The target is a peptidase from Nitrobacteraceae: MTDGSPATTTMSVSGERVVGGRPAGCPSSFCGCGASLRVFGRVVPELNLASNWLRFPRTAPAPGMVAARRGHVFVLEQHLAGDTWMAYDANSGGHATRIHARSLRGYTVVNPRG

The starting design is a 67-residue minibinder: LEELVGMTMAEMSDAQADRLADYHLELARENDESIDDVVFNYAIEFGLTSASDKRALRERLRARKAA

Predicted complex (target, then binder):
């Protein structure tokens, strides 16, 4: 799957898959809102700001944890290598939600259920 | 950089505004975003919600970008 679709440049899935746009009920800047929907199954208005995720306890990276910095937040889905994770990444460019590889560099990993 | 949260662009020194601009440009590169999208998506994270703050940030980003 990850490297198995070499048919054309548009058919490659290495590195990303667009899974949606802005979810209903989210503001136009929706990384935090998308993360709330992924993690909690509902919009949590206070977490629409990515920086508010930094109030959760810091934790080691693991599936289901959240990487946050002021300005952006994404959900860790699967460890790939080193500090690189497959991420559920709302508002990750082009107003899209992607599942794709992201580095944790510059991010604090938090436990949103802790 | 956290010390900049809640400051207007007018309150920032040139050094502070340049640090803020560099942070926004880093996010733009991560997500392959235009300057307009960067301001739209991220200015609120620093409390820069007024039209004048967004305009000032946009101008600083343009000036800070290489070339």
């Amino acid at each position: 799957m990850t490297d198995g679709s070499p048919a054309t440049t548009t058919m490659s899935v290495s590195g990303e898959r667009v899974v949606g746009g802005r979810p209903a009920g989210c503001p136009s800047s929706f990384c935090g809102c998308g993360a709330s929907l992924r993690v909690f199954g509902r919009v949590v208005p206070e977490l629409n700001l990515a920086s508010n995720w930094l109030r959760f306890p810091r934790t080691a990276p693991a599936p289901g944890m959240v990487a946050a910095r002021r300005g952006h937040v994404f959900v860790l889905e699967q460890h790939l290598a080193g500090d690189t994770w497959m991420a559920y990444d709302a508002n990750s460019g082009g107003h899209a939600t992607r599942i794709h590889a992201r580095s944790l560099r510059g991010y604090t990993v938090v436990n949103p259920r802790g | 950089l956290e010390e900049l949260v809640g400051m207007t662009m007018a309150e920032m020194s040139d050094a502070q505004a340049d640090r803020l601009a560099d942070y926004h440009l880093e996010l733009a590169r991560e997500n392959d975003e235009s300057i307009d999208d960067v301001v739209f998506n991220y200015a609120i994270e620093f409390g820069l919600t007024s039209a004048s703050d967004k305009r000032a940030l946009r101008e600083r980003l343009r000036a800070r970008k290489a070339a």

All structures and changes in binding described here are computed predictions, not measurements.

The first design changes the binder's tyrosine 42 to arginine. The tyrosine, in helix 2, rests against target Gly71. This substitution is expected to enhance affinity greatly, and it is kept. Arg42 lies against target Gly71 and His72 and forms hydrogen bonds to His72 and the backbones of Gly71 and Asn91. Its long side chain, tipped with hydrogen bond donors, probably reaches acceptors that tyrosine leaves unused.

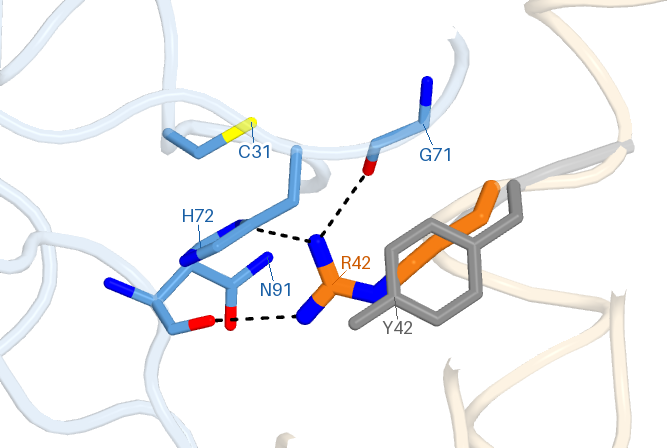
Tyrosine 42 (gray) to arginine (orange), with target Gly71, His72 and Asn91 in blue. Each close-up shows one of several predicted models, with close polar atoms joined by dashes; the description keeps to bonds found in a majority of the models.

Further along helix 2, the next substitution is glutamate 45 to isoleucine. The glutamate nestles among target Leu49, Ala50, Arg70 and Gly71, accepting hydrogen bonds from Ser51 and the backbones of Ala50 and Ser51. The predicted effect is strongly negative, and Glu45 stays. No reliable bound arrangement emerges, plausibly because a hydrocarbon side chain cannot satisfy these donors.

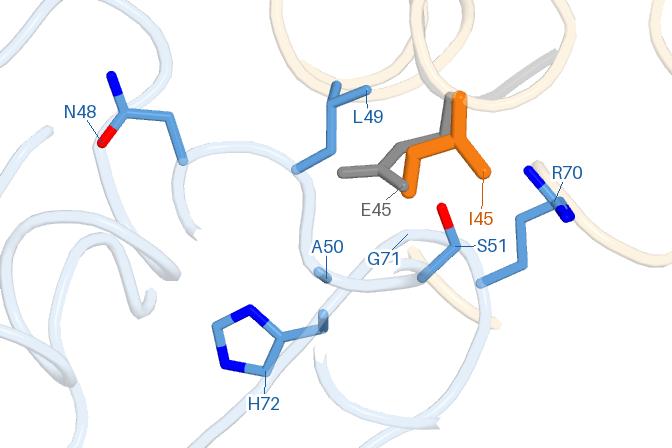
Glutamate 45 to isoleucine, overlaid on the earlier pose near target Ala50, Ser51 and Arg70.

Glutamate 30 to histidine is then paired with phenylalanine 40 to tyrosine. Glu30, in binder helix 1, forms salt bridges with target Arg69 and Arg102 and a hydrogen bond to Tyr107, while Phe40, in helix 2, touches target Ser28. The pair is predicted to bind much worse than the best design so far and is dropped. Its placement on the target is uncertain. Lost charge pairing is a likely cause, although the substitutions are not tested separately.

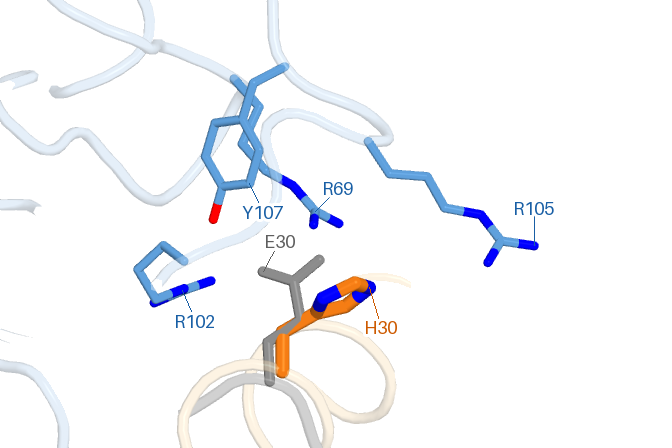
Glutamate 30 to histidine, with target Arg69, Arg102 and Tyr107.

Another design combines aspartate 32 to methionine, phenylalanine 40 to tyrosine and arginine 42 to histidine. The binder's loop residue Asp32 grazes target Gly93, Phe40 meets target Ser28, and Arg42 engages target Gly71, His72 and Asn91. Together they are expected to reduce affinity sharply, and none is retained. Met32 remains peripheral and Tyr40 hydrogen bonds to Ser28, but His42 keeps only the bond to the Gly71 backbone. Binder Asn41 also loses its bond to target Asn91. Histidine may be too short to sustain the arginine's network.

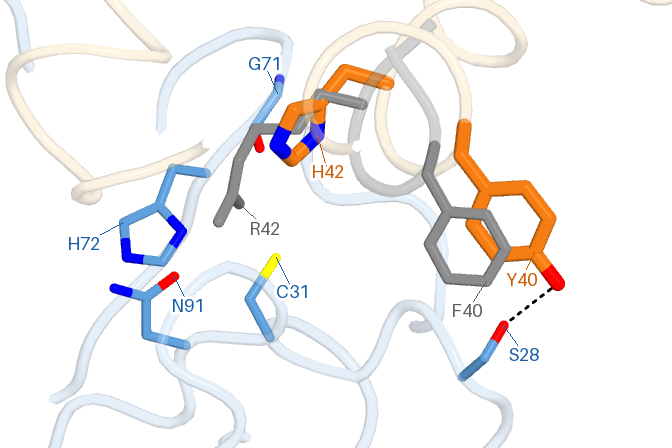
Arginine 42 to histidine and phenylalanine 40 to tyrosine, with target Ser28, Gly71 and His72.

Next come glutamate 30 to serine, isoleucine 44 to leucine and glutamate 45 to arginine. On the target, the original residues contact the Arg69 and Arg102 pair, Leu49, and the pocket around Ser51, respectively. Predicted binding is far worse, so the design is set aside. The complex cannot be modelled with confidence. Removing two negative charges and adding a positive one probably suits this arginine-rich surface poorly.

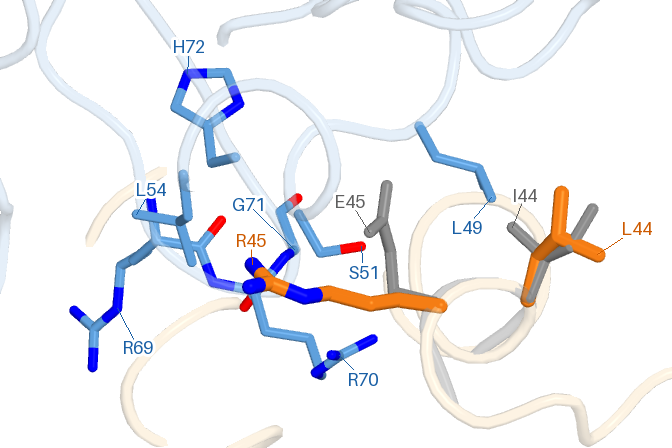
Glutamate 45 to arginine and isoleucine 44 to leucine, overlaid on the earlier pose near target Leu49, Ser51 and Arg70.

Arginine 42 to histidine now accompanies glutamate 45 to tyrosine, altering the binder residues that bond to target His72 and Ser51, respectively. The predicted effect is large and negative, and both are discarded. No dependable binding mode is found. A bulky, neutral tyrosine seems a poor replacement for the carboxylate, and the shorter residue at position 42 may compound the loss.

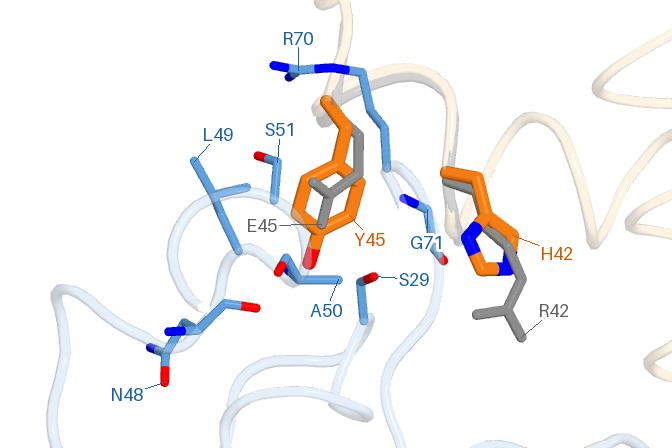
Glutamate 45 to tyrosine and arginine 42 to histidine, overlaid on the earlier pose near target Ser51, Arg70 and Gly71.

Within helix 1, tyrosine 23 to methionine is joined by glutamate 30 to isoleucine. Tyr23 lies against target Arg69 and Arg70, hydrogen bonding to the former and to the backbone of the latter, and Glu30 bridges target Arg69 and Arg102. This design is expected to have much lower affinity and is not pursued. Both new side chains only brush the target, and binder Arg42 loses its close fit against target Gly71 and His72. Nonpolar groups apparently cannot replace the polar partners of these arginines.

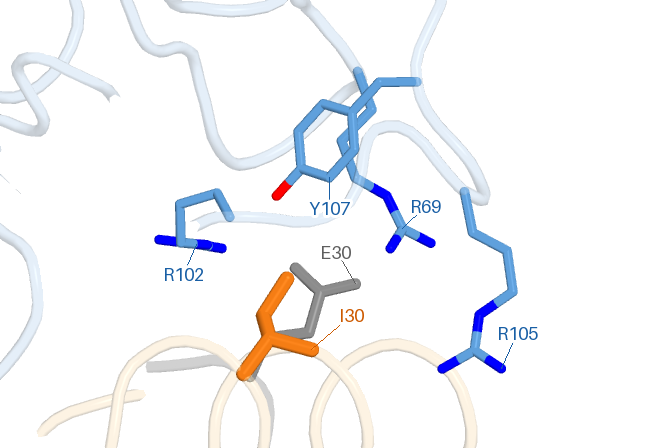
Glutamate 30 to isoleucine, with target Arg69, Arg102 and Tyr107.

The following design changes glutamate 45 to aspartate and leucine 61 to methionine. Glu45 occupies the target's Ser51 pocket, whereas Leu61, in helix 3, has no lasting contact with the target. It is predicted to bind better, and both substitutions carry forward. Asp45 preserves the hydrogen bonds to target Ala50 and Ser51, adds one to the Gly71 backbone and forms a salt bridge with Arg70. Binder Met61 stays off the interface. The shorter acid probably positions its charge more favorably, though a contribution from methionine cannot be excluded.

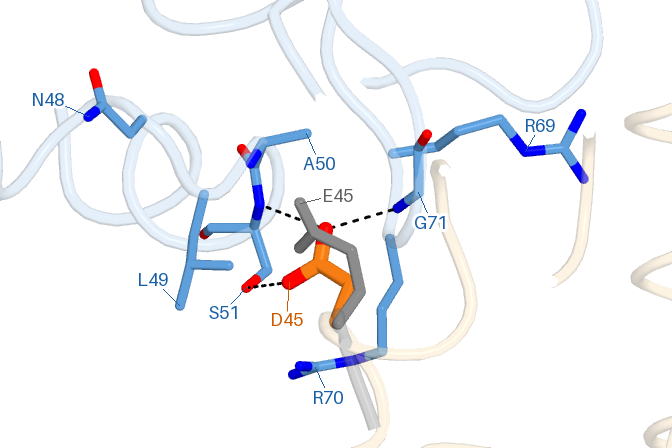
Glutamate 45 to aspartate, with target Ala50, Ser51, Arg70 and Gly71.

On this background, phenylalanine 40 to glutamine is tried with arginine 42 to leucine. Phe40 leans on target Ser28, and Arg42 bonds to target Gly71, His72 and Asn91. Expected affinity falls steeply, leaving the best design so far unchanged. Gln40 makes no persistent contact, and Leu42, whose side chain cannot hydrogen bond, only skims the surface. New links from binder Asp32 and Asp37 to target Arg98 and His95 appear insufficient to compensate.

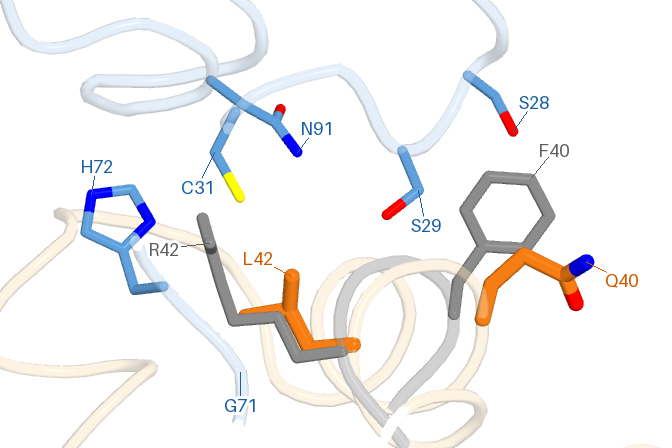
Arginine 42 to leucine and phenylalanine 40 to glutamine, with target Ser28, Gly71 and Asn91.

Glutamate 33 to leucine and phenylalanine 46 to glutamate follow. Glu33 sits in a loop at the fringe of target Asn91 and Gly93, and Phe46, in helix 2, presses against target Arg70. The predicted effect is strongly negative, so neither is adopted. The binder has no well-defined position on the target. An acid near Arg70 might seem attractive, but the ring's packing may matter more, and the loop substitution could also contribute.

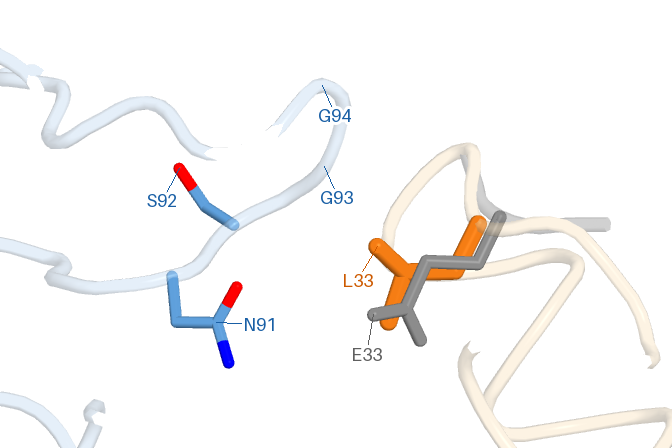
Glutamate 33 to leucine, overlaid on the earlier pose near target Asn91 and Gly93.

A single substitution, phenylalanine 46 to tryptophan, enlarges the ring that meets target Arg70. It is expected to reduce affinity, and Phe46 remains. Trp46 still contacts Arg70, but binder Glu26 loses its salt bridge with target Arg69, suggesting that the larger ring disturbs neighboring interactions.

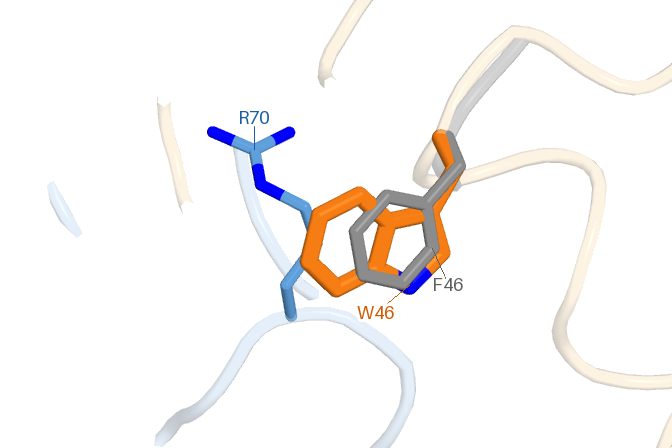
Phenylalanine 46 to tryptophan, beside target Arg70.

The next design makes the substitutions arginine 19 to glutamate, valine 38 to alanine and phenylalanine 40 to histidine. Arg19 in helix 1 and Val38 in helix 2 lack stable target contacts, while Phe40 touches target Ser28. The predicted effect is positive, and all three are retained. His40 hydrogen bonds to Ser28, while Glu19 and Ala38 remain out of contact. Binder Asp32 gains a salt bridge with target Arg98, and Asp37 a hydrogen bond to target His95, although Arg42 and Asp45 lose their respective bonds to the target's Gly71 and Ala50 backbones. A more negative binder may complement the target's arginines better, but no single substitution can be credited.

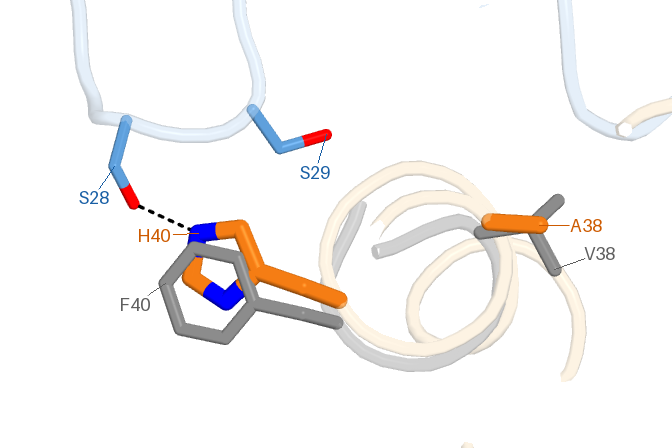
Phenylalanine 40 to histidine and valine 38 to alanine, with target Ser28 and Ser29.

Phenylalanine 46 to tyrosine then adds a hydroxyl to the ring lying on target Arg70. The design is predicted to bind much worse than the best design so far and is rejected. Tyr46 maintains that contact, yet the binder's links to target Gly93, His95 and Arg98 disappear. The local contacts do not explain these distant losses.

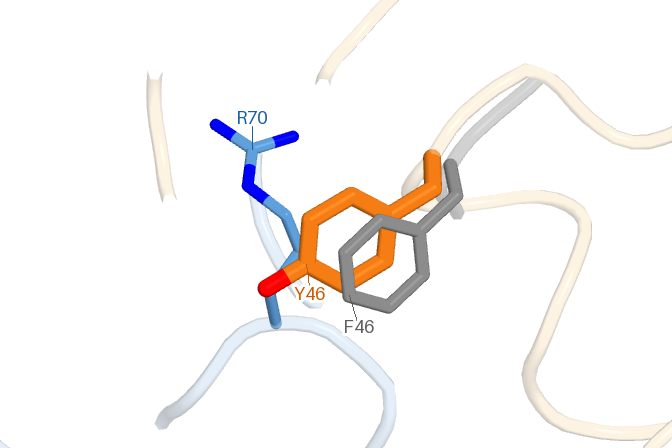
Phenylalanine 46 to tyrosine, beside target Arg70.

Three binder side chains are shortened together: glutamate 2 to aspartate, leucine 27 to valine and glutamate 30 to aspartate. Glu2, in the N-terminal loop, pairs with target Arg70, Leu27 rests on target Arg69, and Glu30 engages target Arg69, Arg102 and Tyr107. The combination is expected to reduce affinity and is not kept. Both aspartates preserve the salt bridges, but packing against Arg70 and Arg102 diminishes, and Val27 scarcely reaches Arg69. A looser fit is the likely cost.

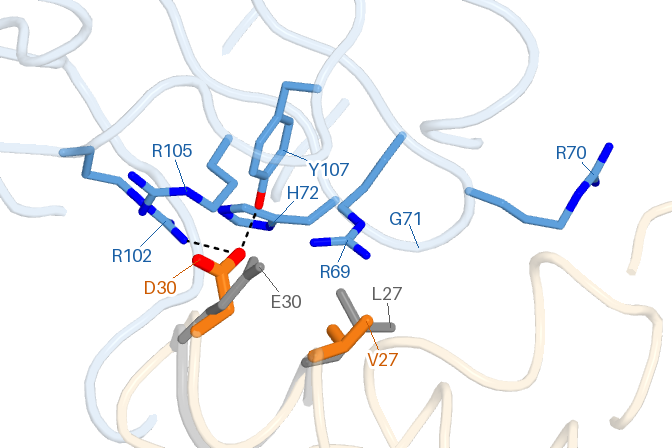
Glutamate 30 to aspartate and leucine 27 to valine, with target Arg69, Arg102 and Tyr107.

Glutamate 2 to glutamine is combined with aspartate 45 to phenylalanine. Both acids form salt bridges with target Arg70, and Asp45 also bonds to target Ser51 and Gly71. A large loss of affinity is predicted, so the acids stay. No trustworthy complex results, consistent with lost charge pairing and a bulky ring in a polar pocket.

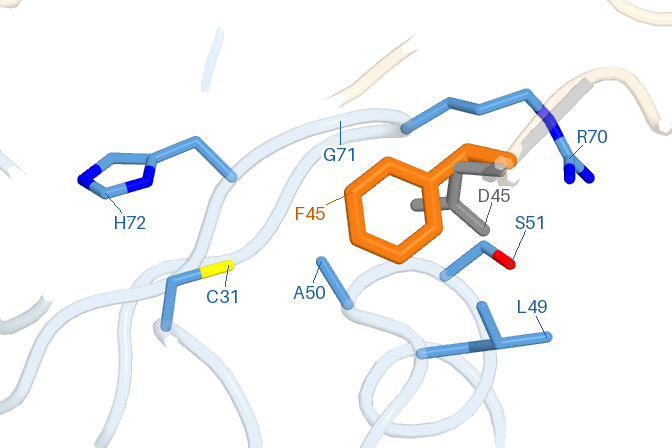
Aspartate 45 to phenylalanine, overlaid on the earlier pose near target Ser51, Arg70 and Gly71.

Another pairing is tyrosine 23 to threonine with aspartate 45 to proline. Tyr23 spans target Arg69 and Arg70, and Asp45 holds target Arg70 through both its side chain and its backbone. This design is predicted to bind far worse and is discarded. Its bound position is unresolved. Threonine probably lacks the reach of tyrosine, while proline removes the carboxylate and may distort helix 2.

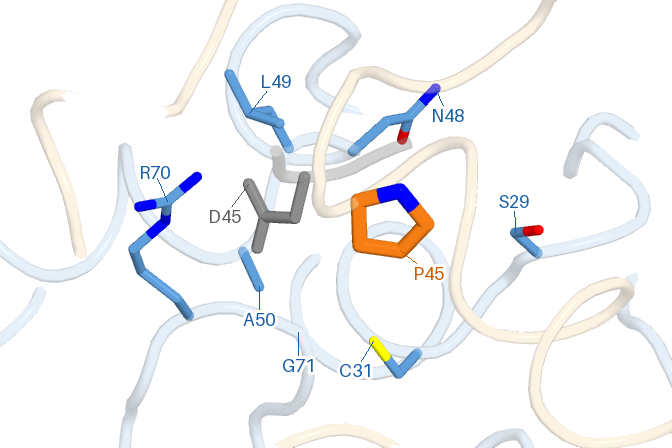
Aspartate 45 to proline, with target Ala50, Arg70 and Gly71.

The best design overall carries Glu19, Ala38, His40, Arg42, Asp45 and Met61. It has a confidently modelled interface and is predicted to bind far better than the starting design.

Its sequence is: LEELVGMTMAEMSDAQADELADYHLELARENDESIDDAVHNRAIDFGLTSASDKRALRERMRARKAA

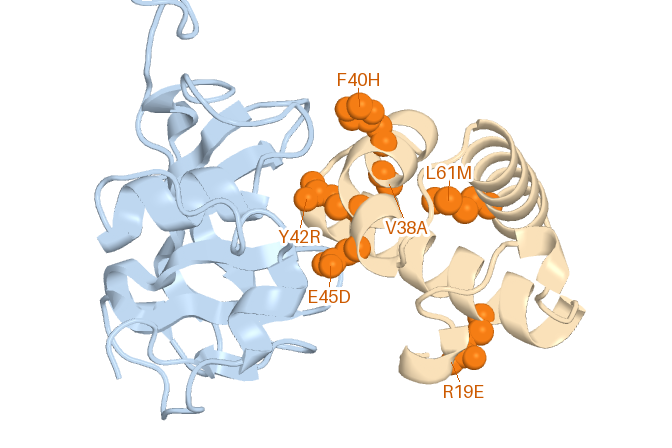
The final complex, with the target pale blue, the binder pale orange and the side chains that differ from the start as orange spheres.

The predictions favor a binder that meets the target's arginines with both acids and close packing. Binder Glu26 and Glu30 pair with target Arg69, Glu30 also with target Arg102, Glu2 with target Arg70, and Asp32 with target Arg98. The binder's Tyr23, Leu27 and Phe46 supply packing against Arg69 and Arg70. In helix 2, the clearest preferences are arginine at position 42, reaching target His72 and Asn91, and a carboxylate at position 45, probably best as aspartate, in the target's Ser51 pocket. Histidine at position 40 is supported only as part of a combination.

The predictions argue against neutral or positive residues at binder position 45, and against replacing Phe46, even with another aromatic residue. Designs that shorten Arg42, remove the charge of Glu30 or replace Tyr23 are also expected to bind worse, although each of those changes is seen only alongside others.